The binder covers a stretch of loops and neighboring helices on ribosomal RNA small subunit methyltransferase G from Bacillota. Lysines and arginines are plentiful on this surface, with a few acidic and nonpolar side chains among them.

The target sequence is: MEQRIFEMLNARSASFDTYYRLLTEWNEKFNLTAITERNAVYVKHFADSLLGEYLVPENATLLDIGAGAGFPSLPIKIVREDVTLTMVDSLKKRVNFLSCLIDELKLDKTTALHARAEDLNCRGSYDCVVARAVAPLNTLCEYCLPFVKTGGIFIAYKAGDCEEETAAAKNAVKILGGDKADIIKRRLDDDTVRSLVVIGKVADSPAKYPRGKNLPRKSPL

The starting design, a helical minibinder of 91 residues, is: RTLEEASWKEQEEVLEEGYEFIKELFKKNEEIYELLKKMVYGDEEDESVKKTKKAIIEELKKIFKKYDIDSSDYNLEDILAEAVFDYEDEN

Computed backbone of the complex, before any changes:
């Protein structure tokens, strides 16, 4: 684990311990995460989420599309009090869990919304958008880039090998107002390399994006 | 290997097969759709919902195994949710 990330986790250890406890308690009833062993949660969820923390602008408005159990944005918010966070997820139980965490951790400027990304009314509103999901990059770009301010960034959390997927998303990035996709490799631990795909927003996304009826997944750009 | 470790094309293939499997179940028995819709909108305490969800998750695991992919790093309920949204959008 990178020393800087280890230091961030230790500096907020009480908050991350509360996060872990609540995650595992809720997970007994509401299948929130596949991973529940403590060391695995700290590495694969908390530390992984923090890999992109340094890319989030100072005092940013941050949107997390498909936040799930709060990854990657909530670990970032725990260490970055300057950030204003909105998390969006399509499952009510996950939003309820996130709301519980916000209250228990007393997080200011933090909101969890039960919505589908295509139904959001916040186009071009965020300095930074993040997503960690098993979906093609072109699909993620359509769900996320419309909500990034011109001059802002989208950060996608990916596995270590994402070059072919990123190349396949080149057209989607241009259509949606992105400049280009930059791949940043980060070492999570001795055995694991992760990728952060960073896309700067340089023009507005056309109003029809994100398309409805799951078109971004069914017929990606 | 886990889903995330699979190639992005293999990820697409296994997820699409999972989506189509569930959508065919909805077409054959719309009661299954009504039960899984409760998972999306927050009413999961119903025993019929729990039983139906568990059965479908076991079938999804078999689909992943066919691709030699371990689903342990992926919440299979995301496939269920996407299938519910697809069915609602089409009907």
């Amino acid at each position: 684990m990178e020393q800087r990330i280890f230091e961030m986790l230790n500096a907020r250890s009480a908050s991350f311990d509360t996060y872990y406890r609540l995650l595992t308690e809720w997970n007994e009833k509401f299948n929130l995460t596949a991973i529940t062993e403590r060391n695995a949660v700290y590495v694969k969820h908390f530390a992984d989420s923090l890999l992109g923390e340094y890319l989030v602008p100072e005092n940013a408005t941050l949107l997390d599309i498909g936040a799930g159990a709060g990854f990657p944005s909530l670990p970032i918010k725990i260490v970055r009090e300057d950030v204003t966070l909105t998390m969006v997820d399509s499952l009510k139980k996950r939003v309820n869990f996130l709301s519980c965490l916000i209250d228990e951790l007393k997080l200011d400027k933090t909101t969890a919304l039960h919505a589908r990304a295509e139904d959001l009314n916040c186009r071009g509103s965020y300095d930074c958008v993040v997503a960690r999901a098993v979906a093609p990059l072109n699909t993620l770009c359509e769900y996320c880039l419309p909500f990034v301010k011109t001059g802002g960034i989208f950060i996608a959390y990916k596995a270590g090998d994402c070059e072919e997927e990123t190349a396949a998303a080149k057209n989607a990035v241009k259509i949606l107002g992105g400049d280009k996709a930059d791949i940043i490799k980060r070492r999570l631990d001795d055995d694991t390399v992760r990728s952060l795909v960073v896309i700067g927003k340089v023009a507005d996304s056309p109003a029809k994006y994100p398309r409805g009826k799951n078109l971004p997944r069914k017929s990606p750009l | 290997r886990t889903l995330e470790e699979a190639s992005w094309k293999e990820q697409e293939e296994v997820l699409e097969e999972g989506y189509e499997f569930i959508k065919e179940l909805f077409k054959k028995n719309e009661e299954i759709y009504e039960l899984l819709k409760k998972m999306v909108y927050g009413d999961e305490e119903d025993e019929s919902v729990k039983k139906t969800k568990k059965a479908i998750i076991e079938e999804l695991k078999k689909i992943f195994k066919k691709y030699d992919i371990d689903s342990s790093d992926y919440n299979l309920e995301d496939i269920l949710a996407e299938a519910v949204f697809d069915y609602e959008d089409e009907n």

All structures and binding effects here are computed, and none has been checked by experiment. Each trial makes one or more swaps in the parent sequence, meaning the best design so far.

The first trial is F85H, in the binder's fourth helix, where the phenylalanine rests against the target's S90 and R116. Predicted affinity holds steady. Histidine keeps both contacts, suggesting that another flat ring can do the same job. The parent sequence stays as it is.

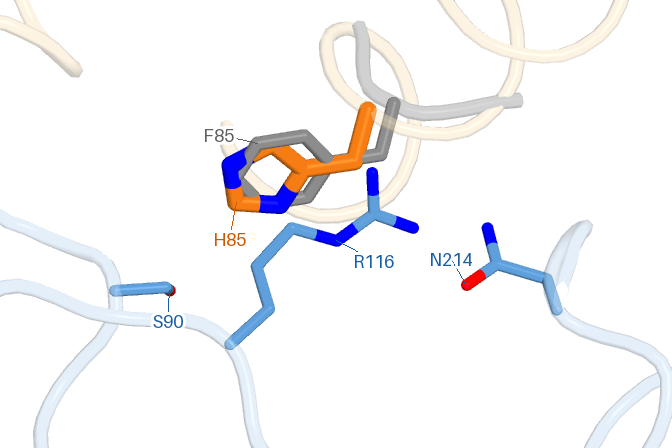
F85H is shown near the target's S90, R116 and N214, with the old side chain gray, the new one orange and target residues blue. Dashes in these pictures mark polar contacts in a single prediction; the text goes by what most predictions agree on, which may be fewer bonds.

Trial 2 pairs two loop swaps, L3V and S72L. L3 lies against the target's V134, while S72 only grazes its A34 and I35. The pair is predicted to bind worse and is dropped. Valine still reaches V134 and leucine adds little, but the binder's E4 and E12 lose touch with the target's A159 and P136. That loosening may be the cost, though neither swap can be singled out.

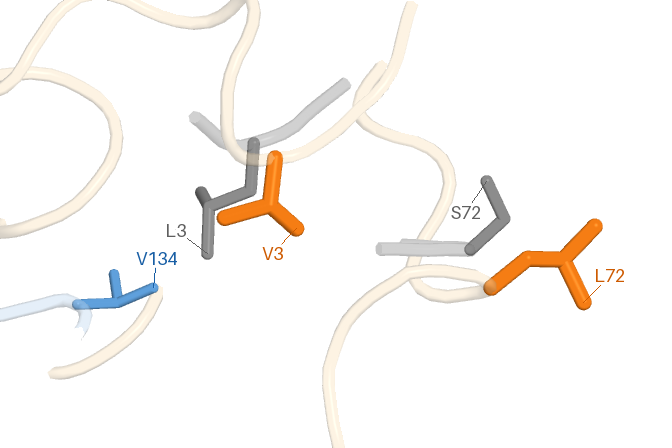
The L3V, S72L variant is shown at the target's V134.

Next comes E90Y, replacing a fourth-helix glutamate that forms a salt bridge with the target's K218. Predicted affinity is about the same, so E90 stays. Tyrosine leans on the target's K213 and hydrogen bonds to its backbone, which may offset the lost charge pair.

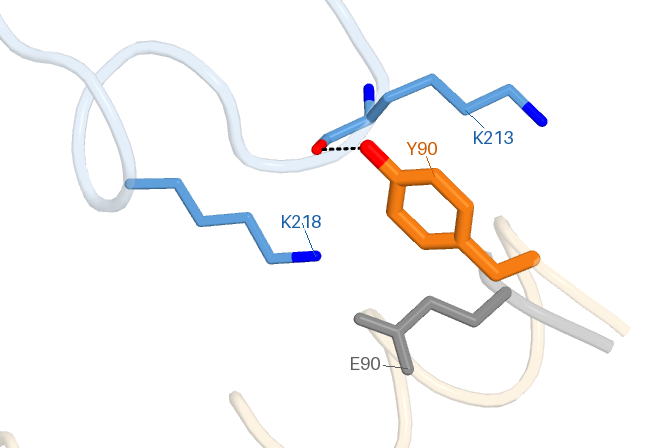
E90Y is shown beside the target's K213 and K218.

Trial 4 moves one position back with D89W. The aspartate pairs with the target's R116 and rests against its K213. Predicted affinity falls sharply, and the swap is discarded. Tryptophan touches the target's R116, E118, K213 and N214, but the salt bridge is gone. A bulky ring seems a poor substitute for a small acid among these polar side chains.

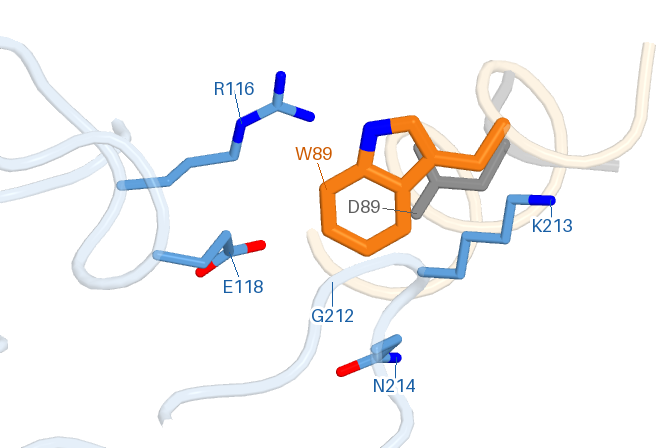
D89W is shown among the target's R116, E118, K213 and N214.

In trial 5, E77K reverses a charge near the start of the fourth helix, where the glutamate hydrogen bonds to the target's N31 and forms a salt bridge with its K93. This design is predicted to bind far worse. Lysine finds the backbone of the target's F30, but both original interactions vanish, as does the bridge from the binder's E44 to K93. This basic patch probably needs an acid opposite it, and E77 stays.

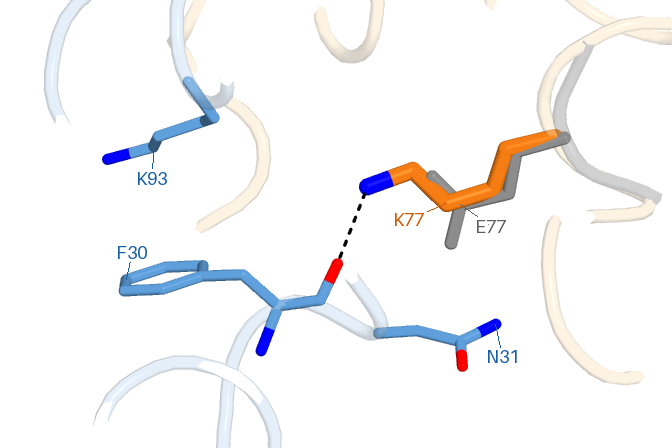
E77K is shown with the target's F30, N31 and K93.

Trial 6 combines E77R with F85L, changing both the partner of the target's N31 and K93 and the ring against its S90 and R116. Predicted affinity drops steeply, and the pair is rejected. The modeled placement is too uncertain for contacts to be read. Another positive charge at 77 is a plausible cause, but the leucine may contribute too.

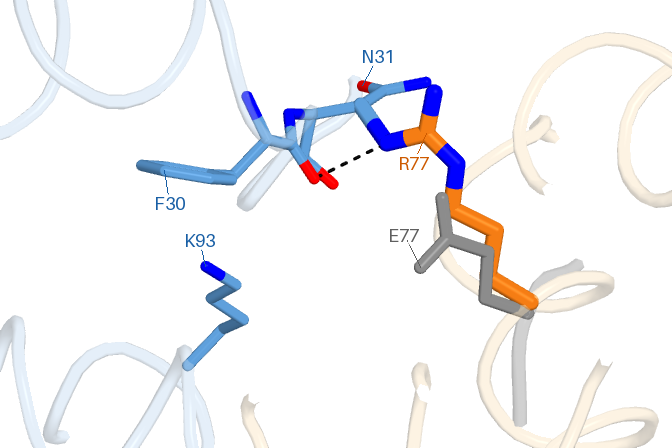
E77R is shown near the target's F30, N31 and K93.

Trial 7 is D73E, in the loop before the fourth helix, where the aspartate merely brushes the target's A34. Predicted affinity rises. Glutamate settles against the target's I35 and K44 and forms a salt bridge with the lysine. One extra methylene apparently brings the same charge within reach of a partner. D73E joins the parent sequence.

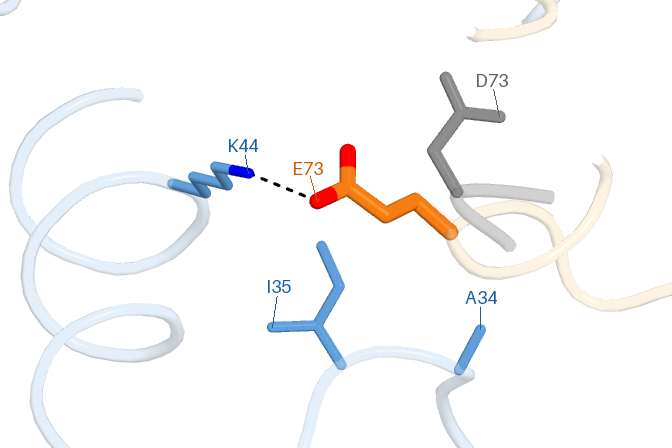
D73E is shown alongside the target's A34, I35 and K44.

Trial 8 repeats F85H on the updated parent sequence, again replacing the ring that meets the target's S90 and R116. There is little change in predicted affinity, and phenylalanine stays. This time histidine keeps only the R116 contact, so touching S90 may not be essential.

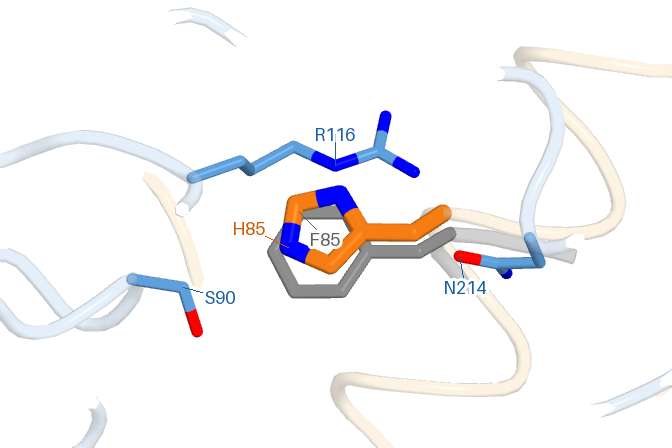
F85H is shown on the updated parent sequence with the target's S90, R116 and N214.

L3S and E82Q make up trial 9. L3 sits against the target's V134, while E82, in the fourth helix, hydrogen bonds to its N214 and pairs with its R217. The variant is predicted to bind worse and is set aside. Serine scarcely reaches V134, and glutamine touches N214 without the hydrogen bond or the salt bridge. Either the lost nonpolar contact or the lost charge could be responsible.

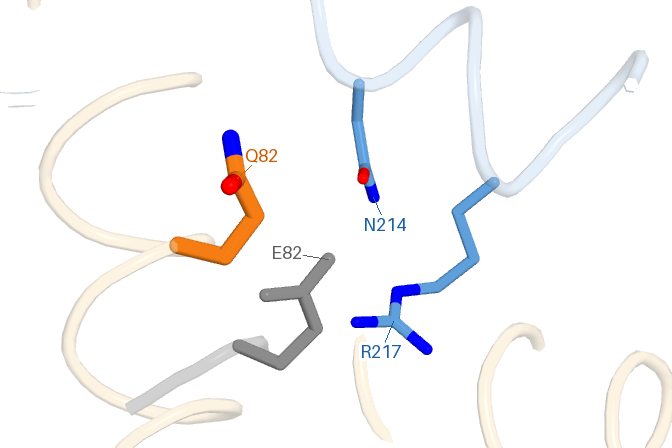
E82Q is shown next to the target's N214 and R217.

Trial 10 combines L3I, at the contact with the target's V134, and V40L. In the binder's second helix, V40 touches the target's L91 and makes a backbone-to-backbone hydrogen bond with its K92. Predicted affinity is essentially unchanged, and neither swap is kept. These contacts all survive, as one might expect when similar nonpolar side chains trade places.

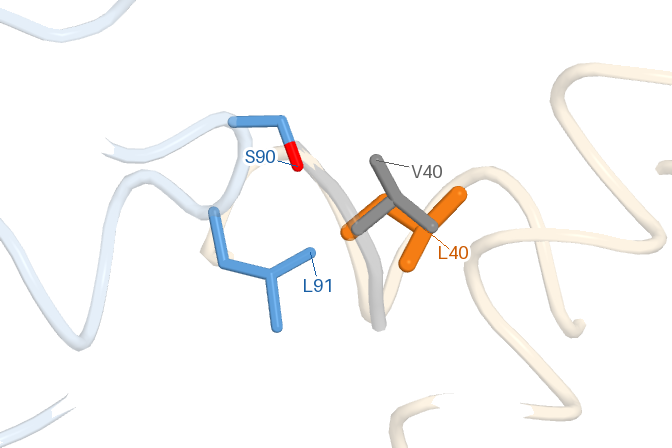
V40L is shown near the target's S90 and L91.

Trial 11 brings back L3V, now with A81R. The leucine meets the target's V134, and the fourth-helix alanine meets its L91. Predicted affinity stays level, leaving the parent sequence unchanged. Both contacts persist, although arginine puts a positive charge near the target's R94. Valine looks tolerable at position 3, which casts some suspicion on S72L in trial 2.

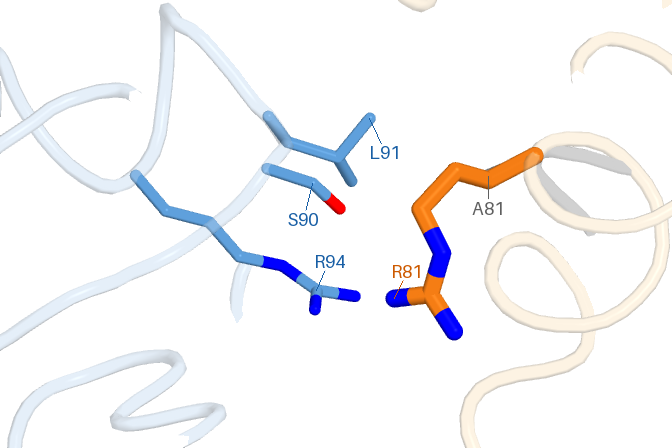
A81R is shown with the target's S90, L91 and R94.

Trial 12 tests Y19L and D89R. Y19, in the first helix, lies against the target's R217, while D89 pairs with its R116, contacts its K213 and sits near its acidic E118. Together the swaps are predicted to bind worse, so both are dropped. Leucine hardly touches R217. Arginine gains salt bridges to the target's E118 and D119, but faces the like charge of R116, and the binder's D86 loses its bridge to the target's K218. The new pairings apparently fail to cover the combined losses.

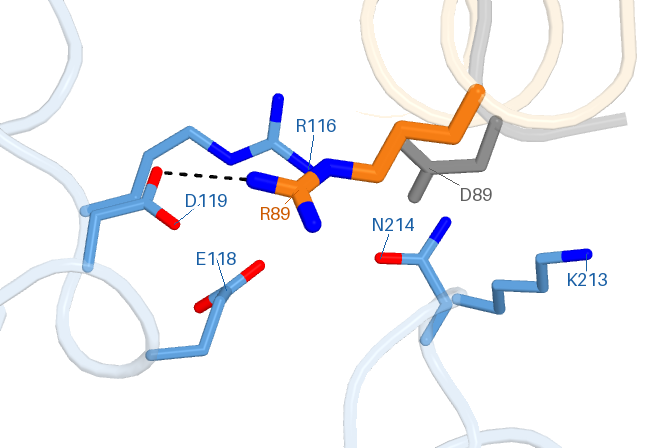
D89R is shown among the target's R116, E118, D119, K213 and N214.

In trial 13, E77S and D86N neutralize two acids in the fourth helix. E77 engages the target's N31 and K93, while D86 hydrogen bonds to its N214 and forms salt bridges with its R217 and K218. Predicted affinity falls a long way, and both acids stay. Serine only skims the target's R94, and asparagine retains just a contact with N214. Losing charge pairs at both ends of the helix is the likely reason, though each swap's share is unknown.

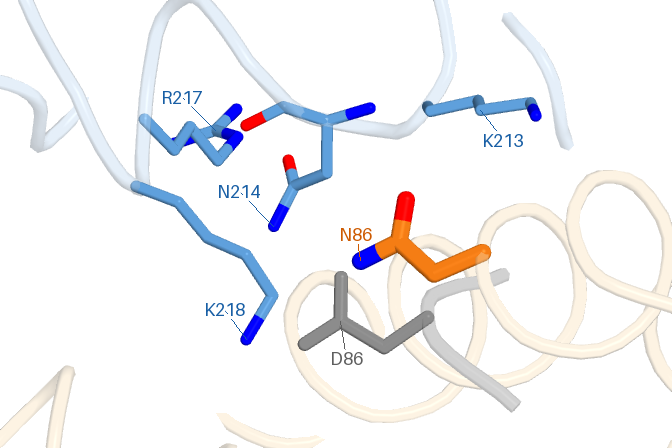
D86N is shown with the target's K213, N214, R217 and K218.

Trial 14 is Q11I, at a first-helix glutamine that rests on the target's V134. Predicted affinity falls, so glutamine stays. Though more hydrophobic, isoleucine makes only faint contact with V134. The binder's W8 shifts toward that valine, and its L3 loses contact there. The shorter, branched side chain may disturb how this group fits together.

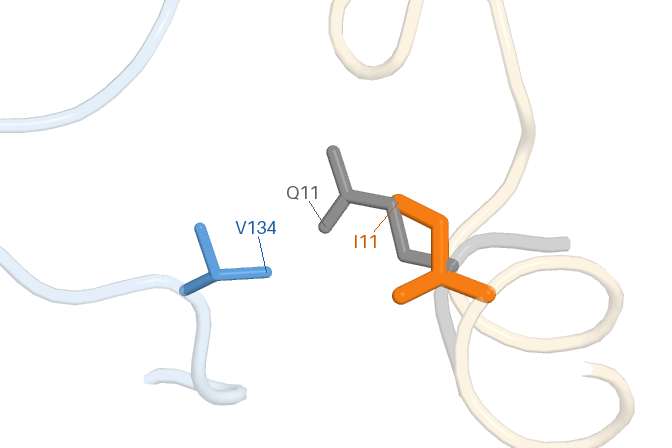
Q11I is shown opposite the target's V134.

Trial 15 combines E44M and I57F. The binder's E44, in a loop, forms a salt bridge with the target's K93, while I57, in the third helix, has no consistent target contact. This design is predicted to bind better, and both swaps enter the parent sequence. Phenylalanine reaches the target's N31, whereas methionine just grazes its F30. Nearby, the binder's D43 gains a salt bridge to the target's K92 and a hydrogen bond to its N96, and the binder's E45 settles against F30. The gain could come from the new ring, the rearranged loop or both.

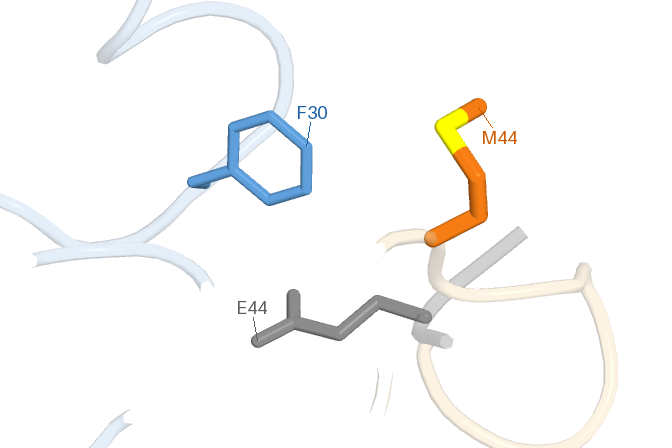
E44M is shown near the target's F30, with the old binder laid onto the new pose.

The best design overall carries E44M, I57F and D73E. It is predicted to bind far better than the starting design, and its interface is modeled with confidence.

Its sequence is: RTLEEASWKEQEEVLEEGYEFIKELFKKNEEIYELLKKMVYGDMEDESVKKTKKAIFEELKKIFKKYDIDSSEYNLEDILAEAVFDYEDEN

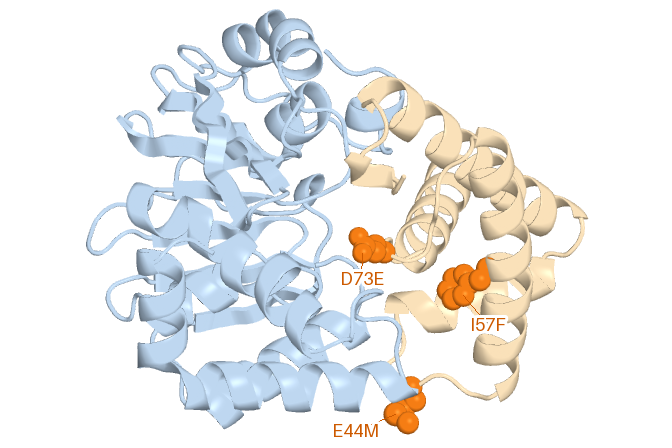
The whole final complex is shown with the target pale blue, the binder pale orange and side chains that differ from the start as orange spheres.

For this target, the predictions favor well-placed acids facing its lysines and arginines. The clearest cases are binder E77 opposite the target's K93 and R94, D89 opposite R116, and a glutamate at 73 long enough to reach K44. Binder E82 and D86, facing the target's N214, R217 and K218, also look worth keeping, though each was changed only alongside another swap.

Around those charges, the models favor a nonpolar side chain at binder position 3 and glutamine at 11 against the target's V134, and accept either phenylalanine or histidine at 85 against its R116. M44 and F57 are favored as a pair near the target's F30 and N31, while binder positions 40, 81 and 90 appear more forgiving. The swaps to avoid, by these predictions, are a positive charge at 77, a bulky ring at 89, isoleucine at 11, and neutralizing 77 and 86 together.